Biochemist: The target is a putative nuclease from a putative toxin-antitoxin system of Nonomuraea.

Target sequence: MKILLDENVPEPLAEPLSWLLVRKHEMTHVNAQWKGIKDRQLYDKAKRKGYDVVISNDSQQLLDPDICRAIQRSGRHVVFIETSSGGLRSLAAAAGAIIHSIRGIINELEQADGQRIVVVPPLRAEPRYTTFDPRRQAPSSIWPRKQHGDHKPSRGERSGE

Starting binder: SLQIHFDLLEPYYEKYKSDFPEDSPLPKAYKKLMNGDYEGAEKDAEDIYNNMDSLSKKGKKLALTLIVAVIETVLYEEIKAAQ

Modelled complex:
């Protein structure tokens, strides 16, 4: 999978994180071409550039209807790393949480039959991360409502078409 | 739980440690972490972080990996102490 790290995730972390994954996965940090891009435009650009997964530490995006709409339209997986206040401890906690969870998250996303929204809480939290299928369970109260009967059934194991 | 941070850090440090003088901040912080001086390691991690711009590209990657391992250890110990 192609994985994009958002600007708020430290760039030097990209190589160590890629070291935790099998070689078929590719991790890229947001570069200067993405500087100043608005959150709602980020997901459309990620789709156009062929990224499968966006990793962000700004879970407040789930409280913005326009950003949620942009995420849903993109069809990309999104991993939100929850953080506390700023400073060294907050930065290190975000990096540590994704180090701790990235292998399990990517394995789950690789097997998914549609978009997933993953939330990664602070290290002390249980479960380590929560995966939402937004067609079945909204990741926030303001997520665009799924339409009755609109989601496709799981494919691969049941498809007789 | 903390083991994944050390499994990442230790091979990465061993590969690149010869690029850093033994009396420099990265080797000193690493030794404090490995010897269980978490308060001293955290102080050194703060100093390293505040001077990150002076590090080479490779040094920045090692420094971040070390800082994460230090802070995650401190936070884990604080959580344990609160239970």
């Amino acid at each position: 999978m192609k994985i994009l790290l958002d600007e708020n995730v430290p760039e030097p972390l990209a190589e160590p994180l890629s070291w935790l994954l099998v070689r078929k996965h590719e991790m890229t940090h947001v570069n200067a071409q993405w500087k100043g891009i608005k959150d709602r435009q980020l997901y459309d650009k990620a789709k156009r550039k062929g990224y499968d997964v966006v990793i962000s530490n700004d879970s407040q995006q789930l409280l913005d209807p326009d950003i949620c709409r942009a995420i849903q339209r993109s069809g990309r997986h999104v991993v939100f790393i929850e953080t506390s206040s700023g400073g060294l401890r907050s930065l290190a906690a975000a990096a540590g949480a994704i180090i701790h969870s990235i292998r399990g998250i990517i394995n789950e996303l690789e097997q998914a039959d549609g978009q997933r929204i993953v939330v990664v809480p602070p290290l002390r939290a249980e479960p380590r991360y929560t995966t939402f299928d937004p067609r079945r369970q909204a990741p926030s109260s303001i997520w665009p409502r799924k339409q009755h009967g609109d989601h496709k059934p799981s494919r691969g194991e049941r498809s007789g078409e | 739980s903390l083991q994944i941070h050390f499994d990442l850090l230790e091979p990465y440090y061993e590969k690149y440690k010869s690029d850093f003088p033994e009396d420099s901040p990265l080797p000193k912080a690493y030794k404090k972490l490995m010897n269980g001086d978490y308060e001293g390691a955290e102080k050194d991690a703060e100093d390293i972080y505040n001077n990150m711009d002076s590090l080479s590209k490779k040094g920045k990657k090692l420094a971040l990996t070390l800082i994460v391992a230090v802070i995650e250890t401190v936070l884990y110990e604080e959580i344990k102490a609160a239970q």

Structural biologist: The structures are computed rather than measured, so every effect on binding is a prediction.

Biochemist: Would you expect changing the binder's Glu78 to Lys to weaken binding relative to the starting design?

Structural biologist: Yes, much weaker binding is predicted. Glu78, on helix 4, forms a salt bridge with the target's Arg89. Lysine puts like charges together, which probably explains why this candidate has no reliable binding pose.

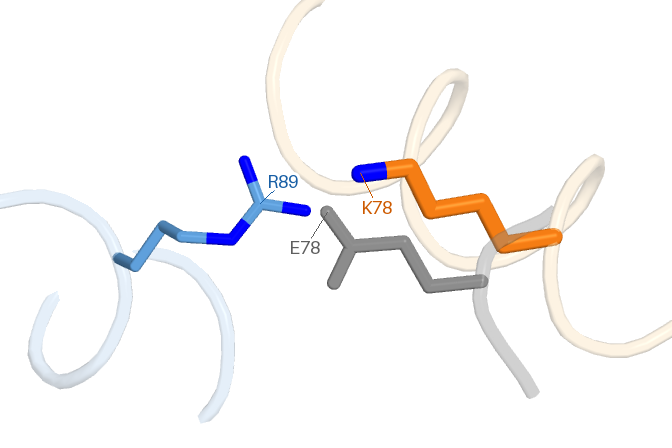
Glu78 to Lys beside the target's Arg89, with the old side chain gray, the new one orange and target residues blue. Here and below, any dashes link polar atoms that lie close in one sampled model; the text goes by what most predictions agree on, which may be fewer bonds.

Biochemist: Is Leu8 to Lys with Val68 to Leu predicted to be worse than the running best?

Structural biologist: Yes, far worse. Leu8, on helix 1, rests against the target's Pro16, Trp19 and Ile99, while Val68, on helix 4, meets its Ala95. The candidate cannot be placed with confidence. Charge on a greasy patch or extra bulk in a tight spot could each be responsible.

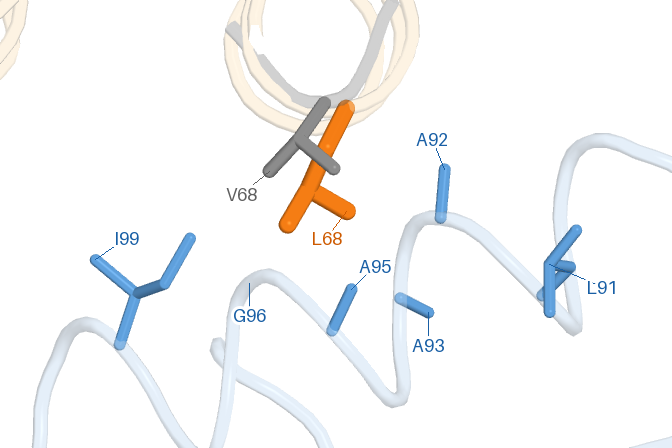
Val68 to Leu, overlaid on the earlier pose, near the target's Ala92, Ala95, Gly96 and Ile99.

Biochemist: What is the forecast for Val68 to Leu with Glu78 to Trp: better, worse or a tie?

Structural biologist: Far worse, again without a dependable pose. Tryptophan cannot make the salt bridge to the target's Arg89. Leucine at binder position 68 is now a repeat suspect, but both times it comes with another plausible culprit.

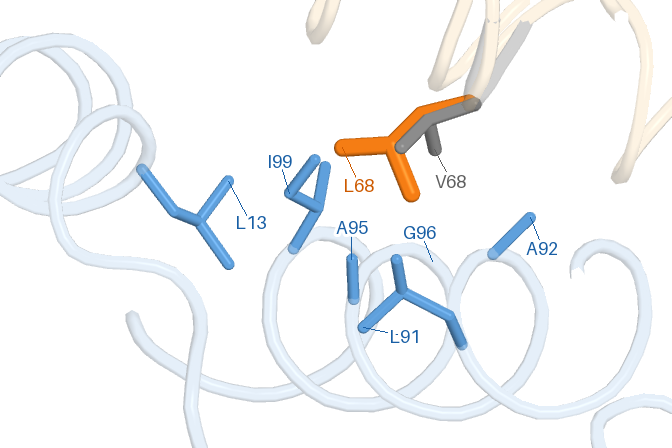
Val68 to Leu, superimposed on the earlier pose, near the target's Leu13, Leu91, Ala95 and Ile99.

Biochemist: Is Tyr12 to Ala predicted to bind less well than the running best?

Structural biologist: No, comparable binding is expected. Tyr12, on helix 1, lies against the target's Trp19, and alanine still touches it, so the ring seems dispensable here. The starting design remains the running best.

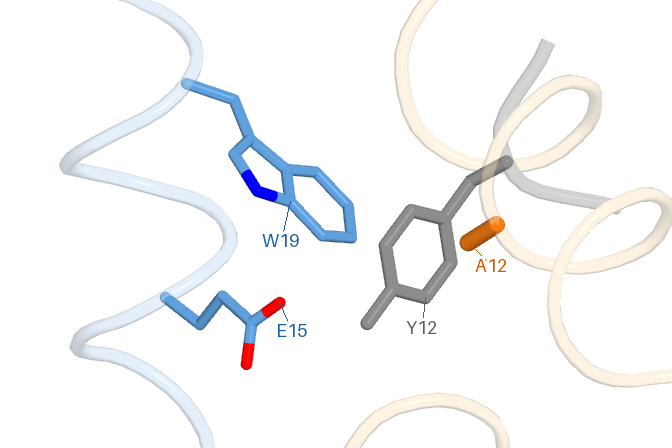
Tyr12 to Ala beside the target's Glu15 and Trp19.

Biochemist: Is His5 to Asp with Tyr49 to Lys worse in the predictions?

Structural biologist: Yes, by a wide margin. His5, on helix 1, covers the target's Gly96 and Ile99, and Tyr49, on helix 3, covers its Leu88 and Leu91. No convincing pose emerges. Both substitutions trade a ring for a charge against nonpolar surface, where shedding water is costly, so either could be at fault.

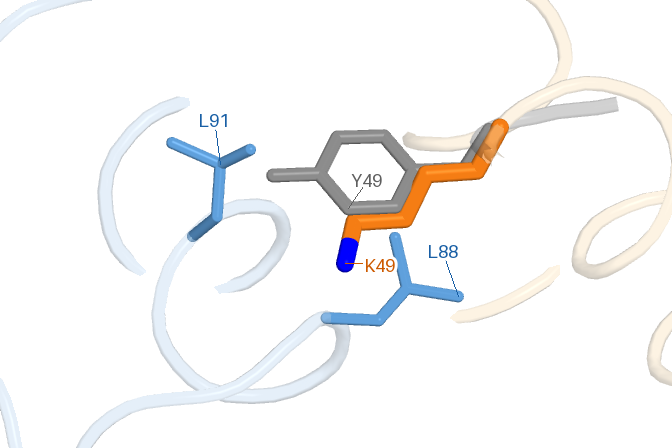
Tyr49 to Lys, overlaid on the earlier pose, by the target's Leu88 and Leu91.

Biochemist: How would you call the prediction for Thr65 to Ile?

Structural biologist: Far better, and it becomes the running best. Thr65, on helix 4, only grazes the target's Pro16, whereas isoleucine sits firmly against it. Exchanging a hydroxyl for a larger hydrocarbon group probably suits the nonpolar proline ring. The gain comes even though the binder's Val68 loses contact with the target's Ala95.

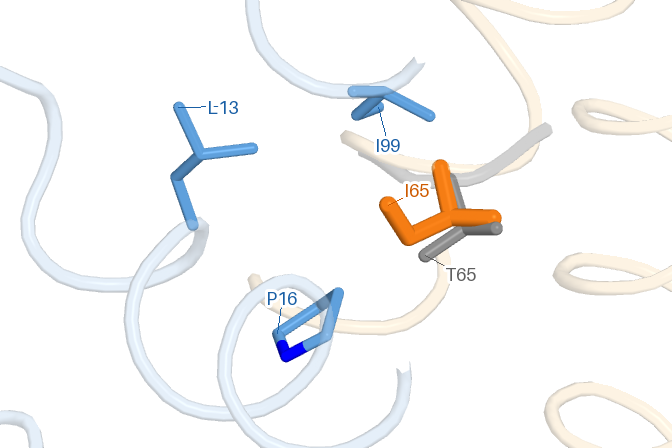
Thr65 to Ile among the target's Leu13, Pro16 and Ile99.

Biochemist: Should we expect Asp19 to Glu with Lys28 to Glu to bind less well than that?

Structural biologist: No, about equally well in the models. These positions, on helices 1 and 2, make no lasting target contact before or after, which may be why even a charge reversal is tolerated. The binder's Leu64 picks up the target's Leu91, but neither substitution is kept.

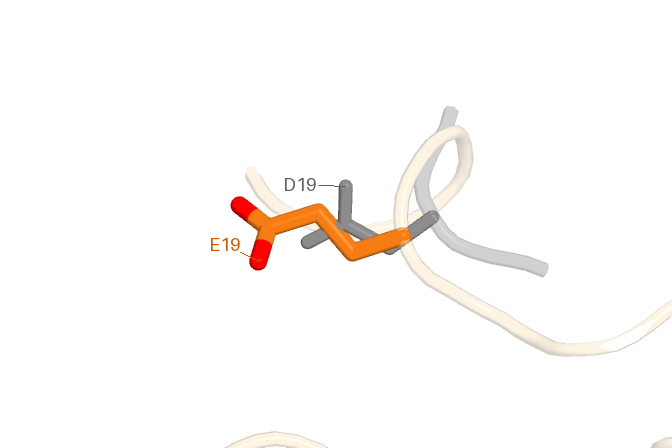
Asp19 to Glu, with no target residue near enough to draw.

Biochemist: Is Glu46 to Ile with Ile67 to Pro computed to be worse?

Structural biologist: Yes, it is worse. Glu46, on helix 3, and Ile67, on helix 4, both lean on the target's Leu88. Isoleucine at 46 scarcely reaches it, while proline at 67 keeps the contact. Proline lacks the backbone hydrogen-bond donor a helix needs and may distort helix 4, consistent with the binder's Leu64 leaving the target's Leu13. The two effects cannot be separated.

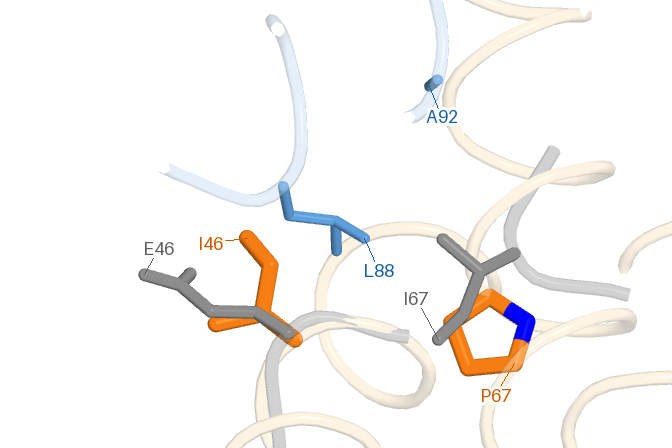
Ile67 to Pro and Glu46 to Ile near the target's Leu88 and Ala92.

Biochemist: Better, worse or level for His5 to Phe, Pro11 to Tyr and Ala63 to Phe together?

Structural biologist: Predicted better, and all three carry forward. Phe5 keeps histidine's contacts with the target's Gly96 and Ile99 and adds its His100 and Leu123. Tyr11, on helix 1, settles against the target's Trp19, which proline only brushed. Phe63, on helix 4, just reaches the target's Leu88, where alanine had no stable contact. Broader nonpolar coverage plausibly outweighs the binder's Tyr12 letting go of the target's Glu15 and Trp19, though no single substitution can take the credit.

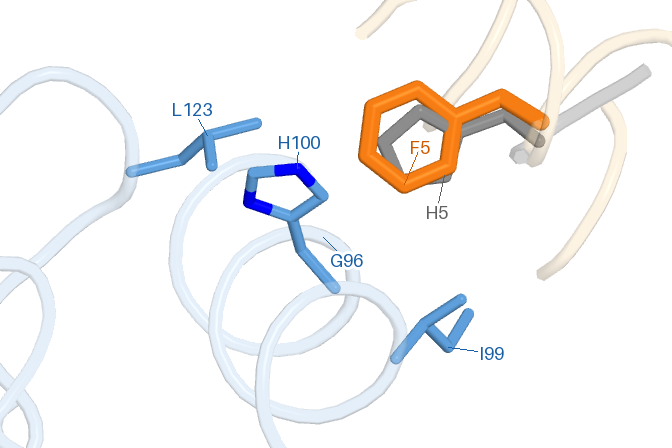
His5 to Phe with the target's Gly96, Ile99, His100 and Leu123.

Biochemist: Would you expect a loss of binding from Asn51 to Lys with Lys61 to Arg?

Structural biologist: No, similar binding is predicted, so the running best stands. Position 51, on helix 3, stays clear of the target. On helix 4, arginine preserves lysine's salt bridge to the target's Glu15 and contact with its Pro16, and adds a hydrogen bond to its Pro12 backbone. The binder's Tyr12 and Tyr16 also gain hydrogen bonds to that glutamate. Such bonds may do little more than replace bonds to water.

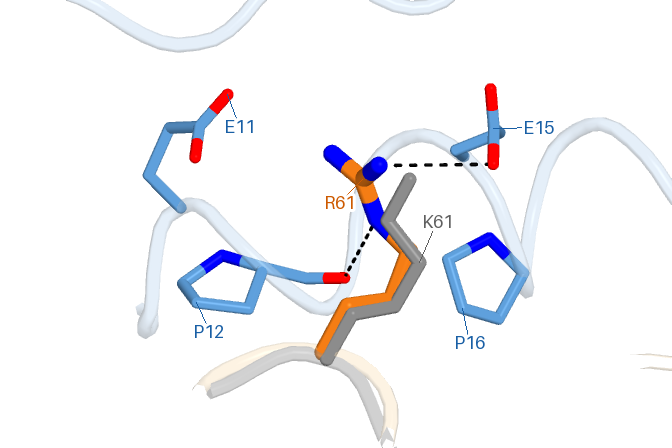
Lys61 to Arg near the target's Glu11, Pro12, Glu15 and Pro16.

Biochemist: Is Ile71 to Ser a worse binder in the models?

Structural biologist: Yes, it is worse. Ile71, on helix 4, nestles against the target's Leu88, Arg89 and Ala92. Serine loses the leucine and hardly touches the others, and the binder's Tyr49 also slips off the target's Leu91. A small polar side chain probably leaves this spot underfilled.

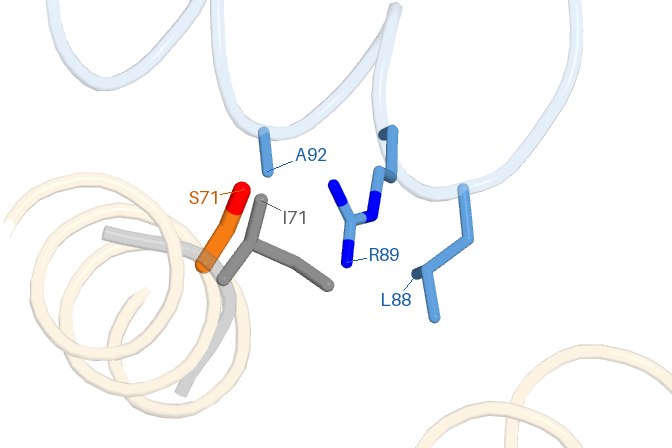
Ile71 to Ser facing the target's Leu88, Arg89 and Ala92.

Biochemist: Where does the prediction put Val74 to Ile: ahead, behind or tied?

Structural biologist: Tied, and it is not kept. Both side chains, on helix 4, merely skim the target's Arg89, so the added carbon seems to find little to grip. Contacts shift elsewhere without a net benefit.

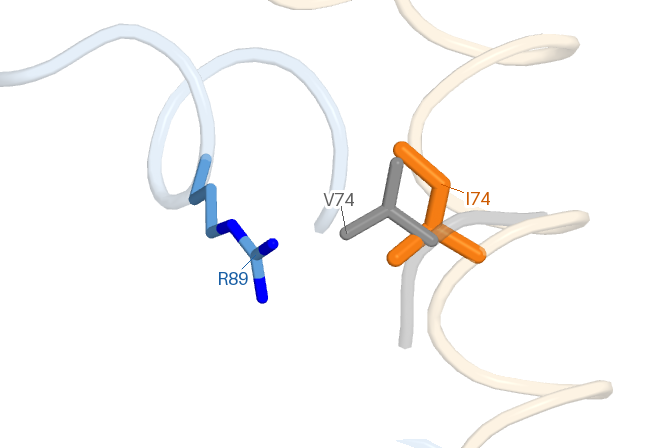
Val74 to Ile next to the target's Arg89.

Biochemist: Would you expect Leu8 to Met with Lys57 to Phe to weaken binding?

Structural biologist: No, better binding is expected, and this becomes the running best. Flexible methionine retains leucine's contacts with the target's Pro16, Trp19 and Ile99 and also reaches its Leu20. On helix 4, Lys57 has no persistent contact, whereas phenylalanine lies against the target's Glu11 and Pro12. The binder's Tyr12 also regains the target's Glu15 and Trp19. Either substitution, or both, could help by burying more nonpolar surface.

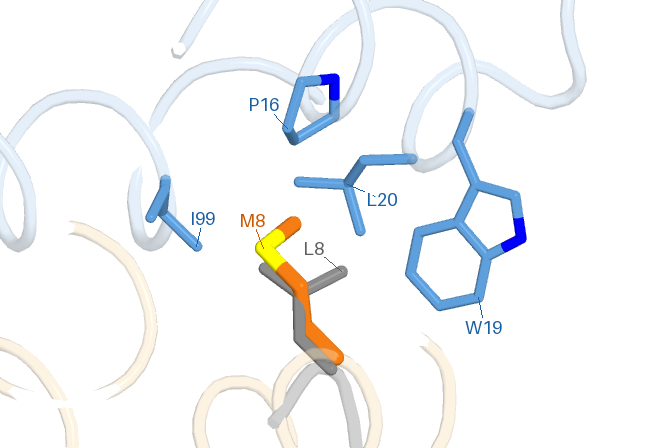
Leu8 to Met among the target's Pro16, Trp19, Leu20 and Ile99.

Biochemist: Is the candidate with Leu2 to Tyr, Tyr16 to His and Val74 to Trp predicted to be worse?

Structural biologist: Yes, much worse. On helix 1, position 2 stays off the target and position 16 loses a faint contact with the target's Glu15. Trp74 presses against the target's Arg89 and Ala92, but the binder's Glu78 loses its salt bridge to that arginine, and its Ile71 leaves the target's Leu88. The bulky ring may displace more useful neighbors, although it is not tested alone.

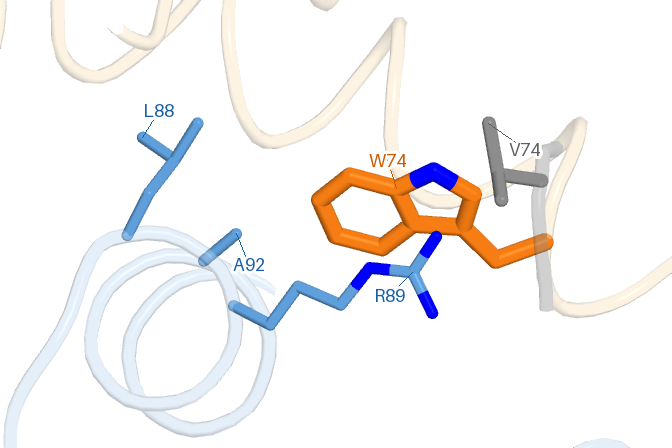
Val74 to Trp near the target's Leu88, Arg89 and Ala92.

Biochemist: And the predicted verdict on Met8 to Asn, Tyr12 to Ala and Lys60 to Ile?

Structural biologist: Far worse. Of methionine's partners on the target, Asn8 keeps only Trp19. Ala12 also holds only that tryptophan, giving up the target's Glu15 and Pro16. Position 60, on helix 4, touches the target's Pro12 either way. I suspect the short, polar asparagine most, since alanine at 12 is tolerated in the starting design, but Tyr12 has more contacts to lose here.

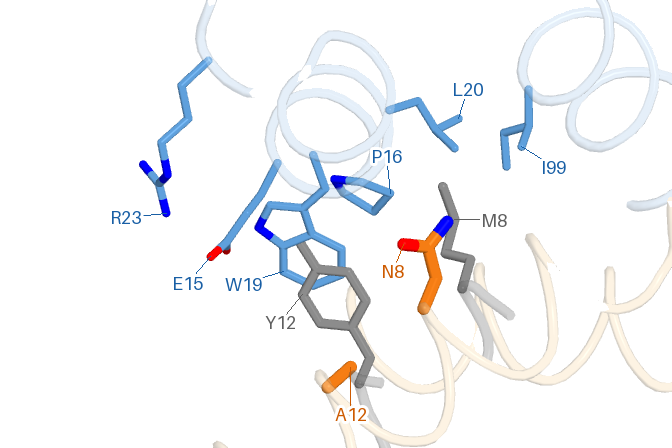
Met8 to Asn and Tyr12 to Ala near the target's Glu15, Pro16, Trp19, Leu20 and Ile99.

Biochemist: Which design is best overall?

Structural biologist: The one combining His5 to Phe, Leu8 to Met, Pro11 to Tyr, Lys57 to Phe, Ala63 to Phe and Thr65 to Ile. It is predicted to bind far better than the start, with a confidently modeled interface.

Final sequence: SLQIFFDMLEYYYEKYKSDFPEDSPLPKAYKKLMNGDYEGAEKDAEDIYNNMDSLSFKGKKLFLILIVAVIETVLYEEIKAAQ

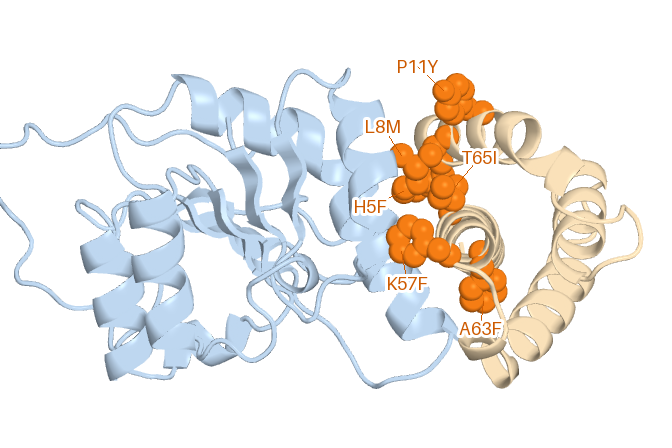
The final complex, with the target pale blue, the binder pale orange and side chains that differ from the start as orange spheres.

Biochemist: So what does this target want from a binder?

Structural biologist: The predictions favor broad nonpolar coverage of two neighboring stretches of the target. For its Pro12, Pro16, Trp19 and Leu20, they favor hydrophobic side chains at binder positions 8, 64 and 65 and aromatic rings at 11 and 57. For its Leu88 through His100, they favor rings at 5 and 49, isoleucine at 67 and 71, and a compact valine at 68. Complementary charges flank this surface: the binder's Glu42 and Glu78 for the target's Arg89, and lysine or arginine at 61 for its Glu15.

The clearest single-substitution lessons are isoleucine over threonine at 65, isoleucine over serine at 71, and glutamate over lysine at 78. Less certainly, because these come in combinations, the predictions argue against charges at 5, 8 and 49, a small polar residue at 8, proline within helix 4, and leucine at 68 or tryptophan at 74.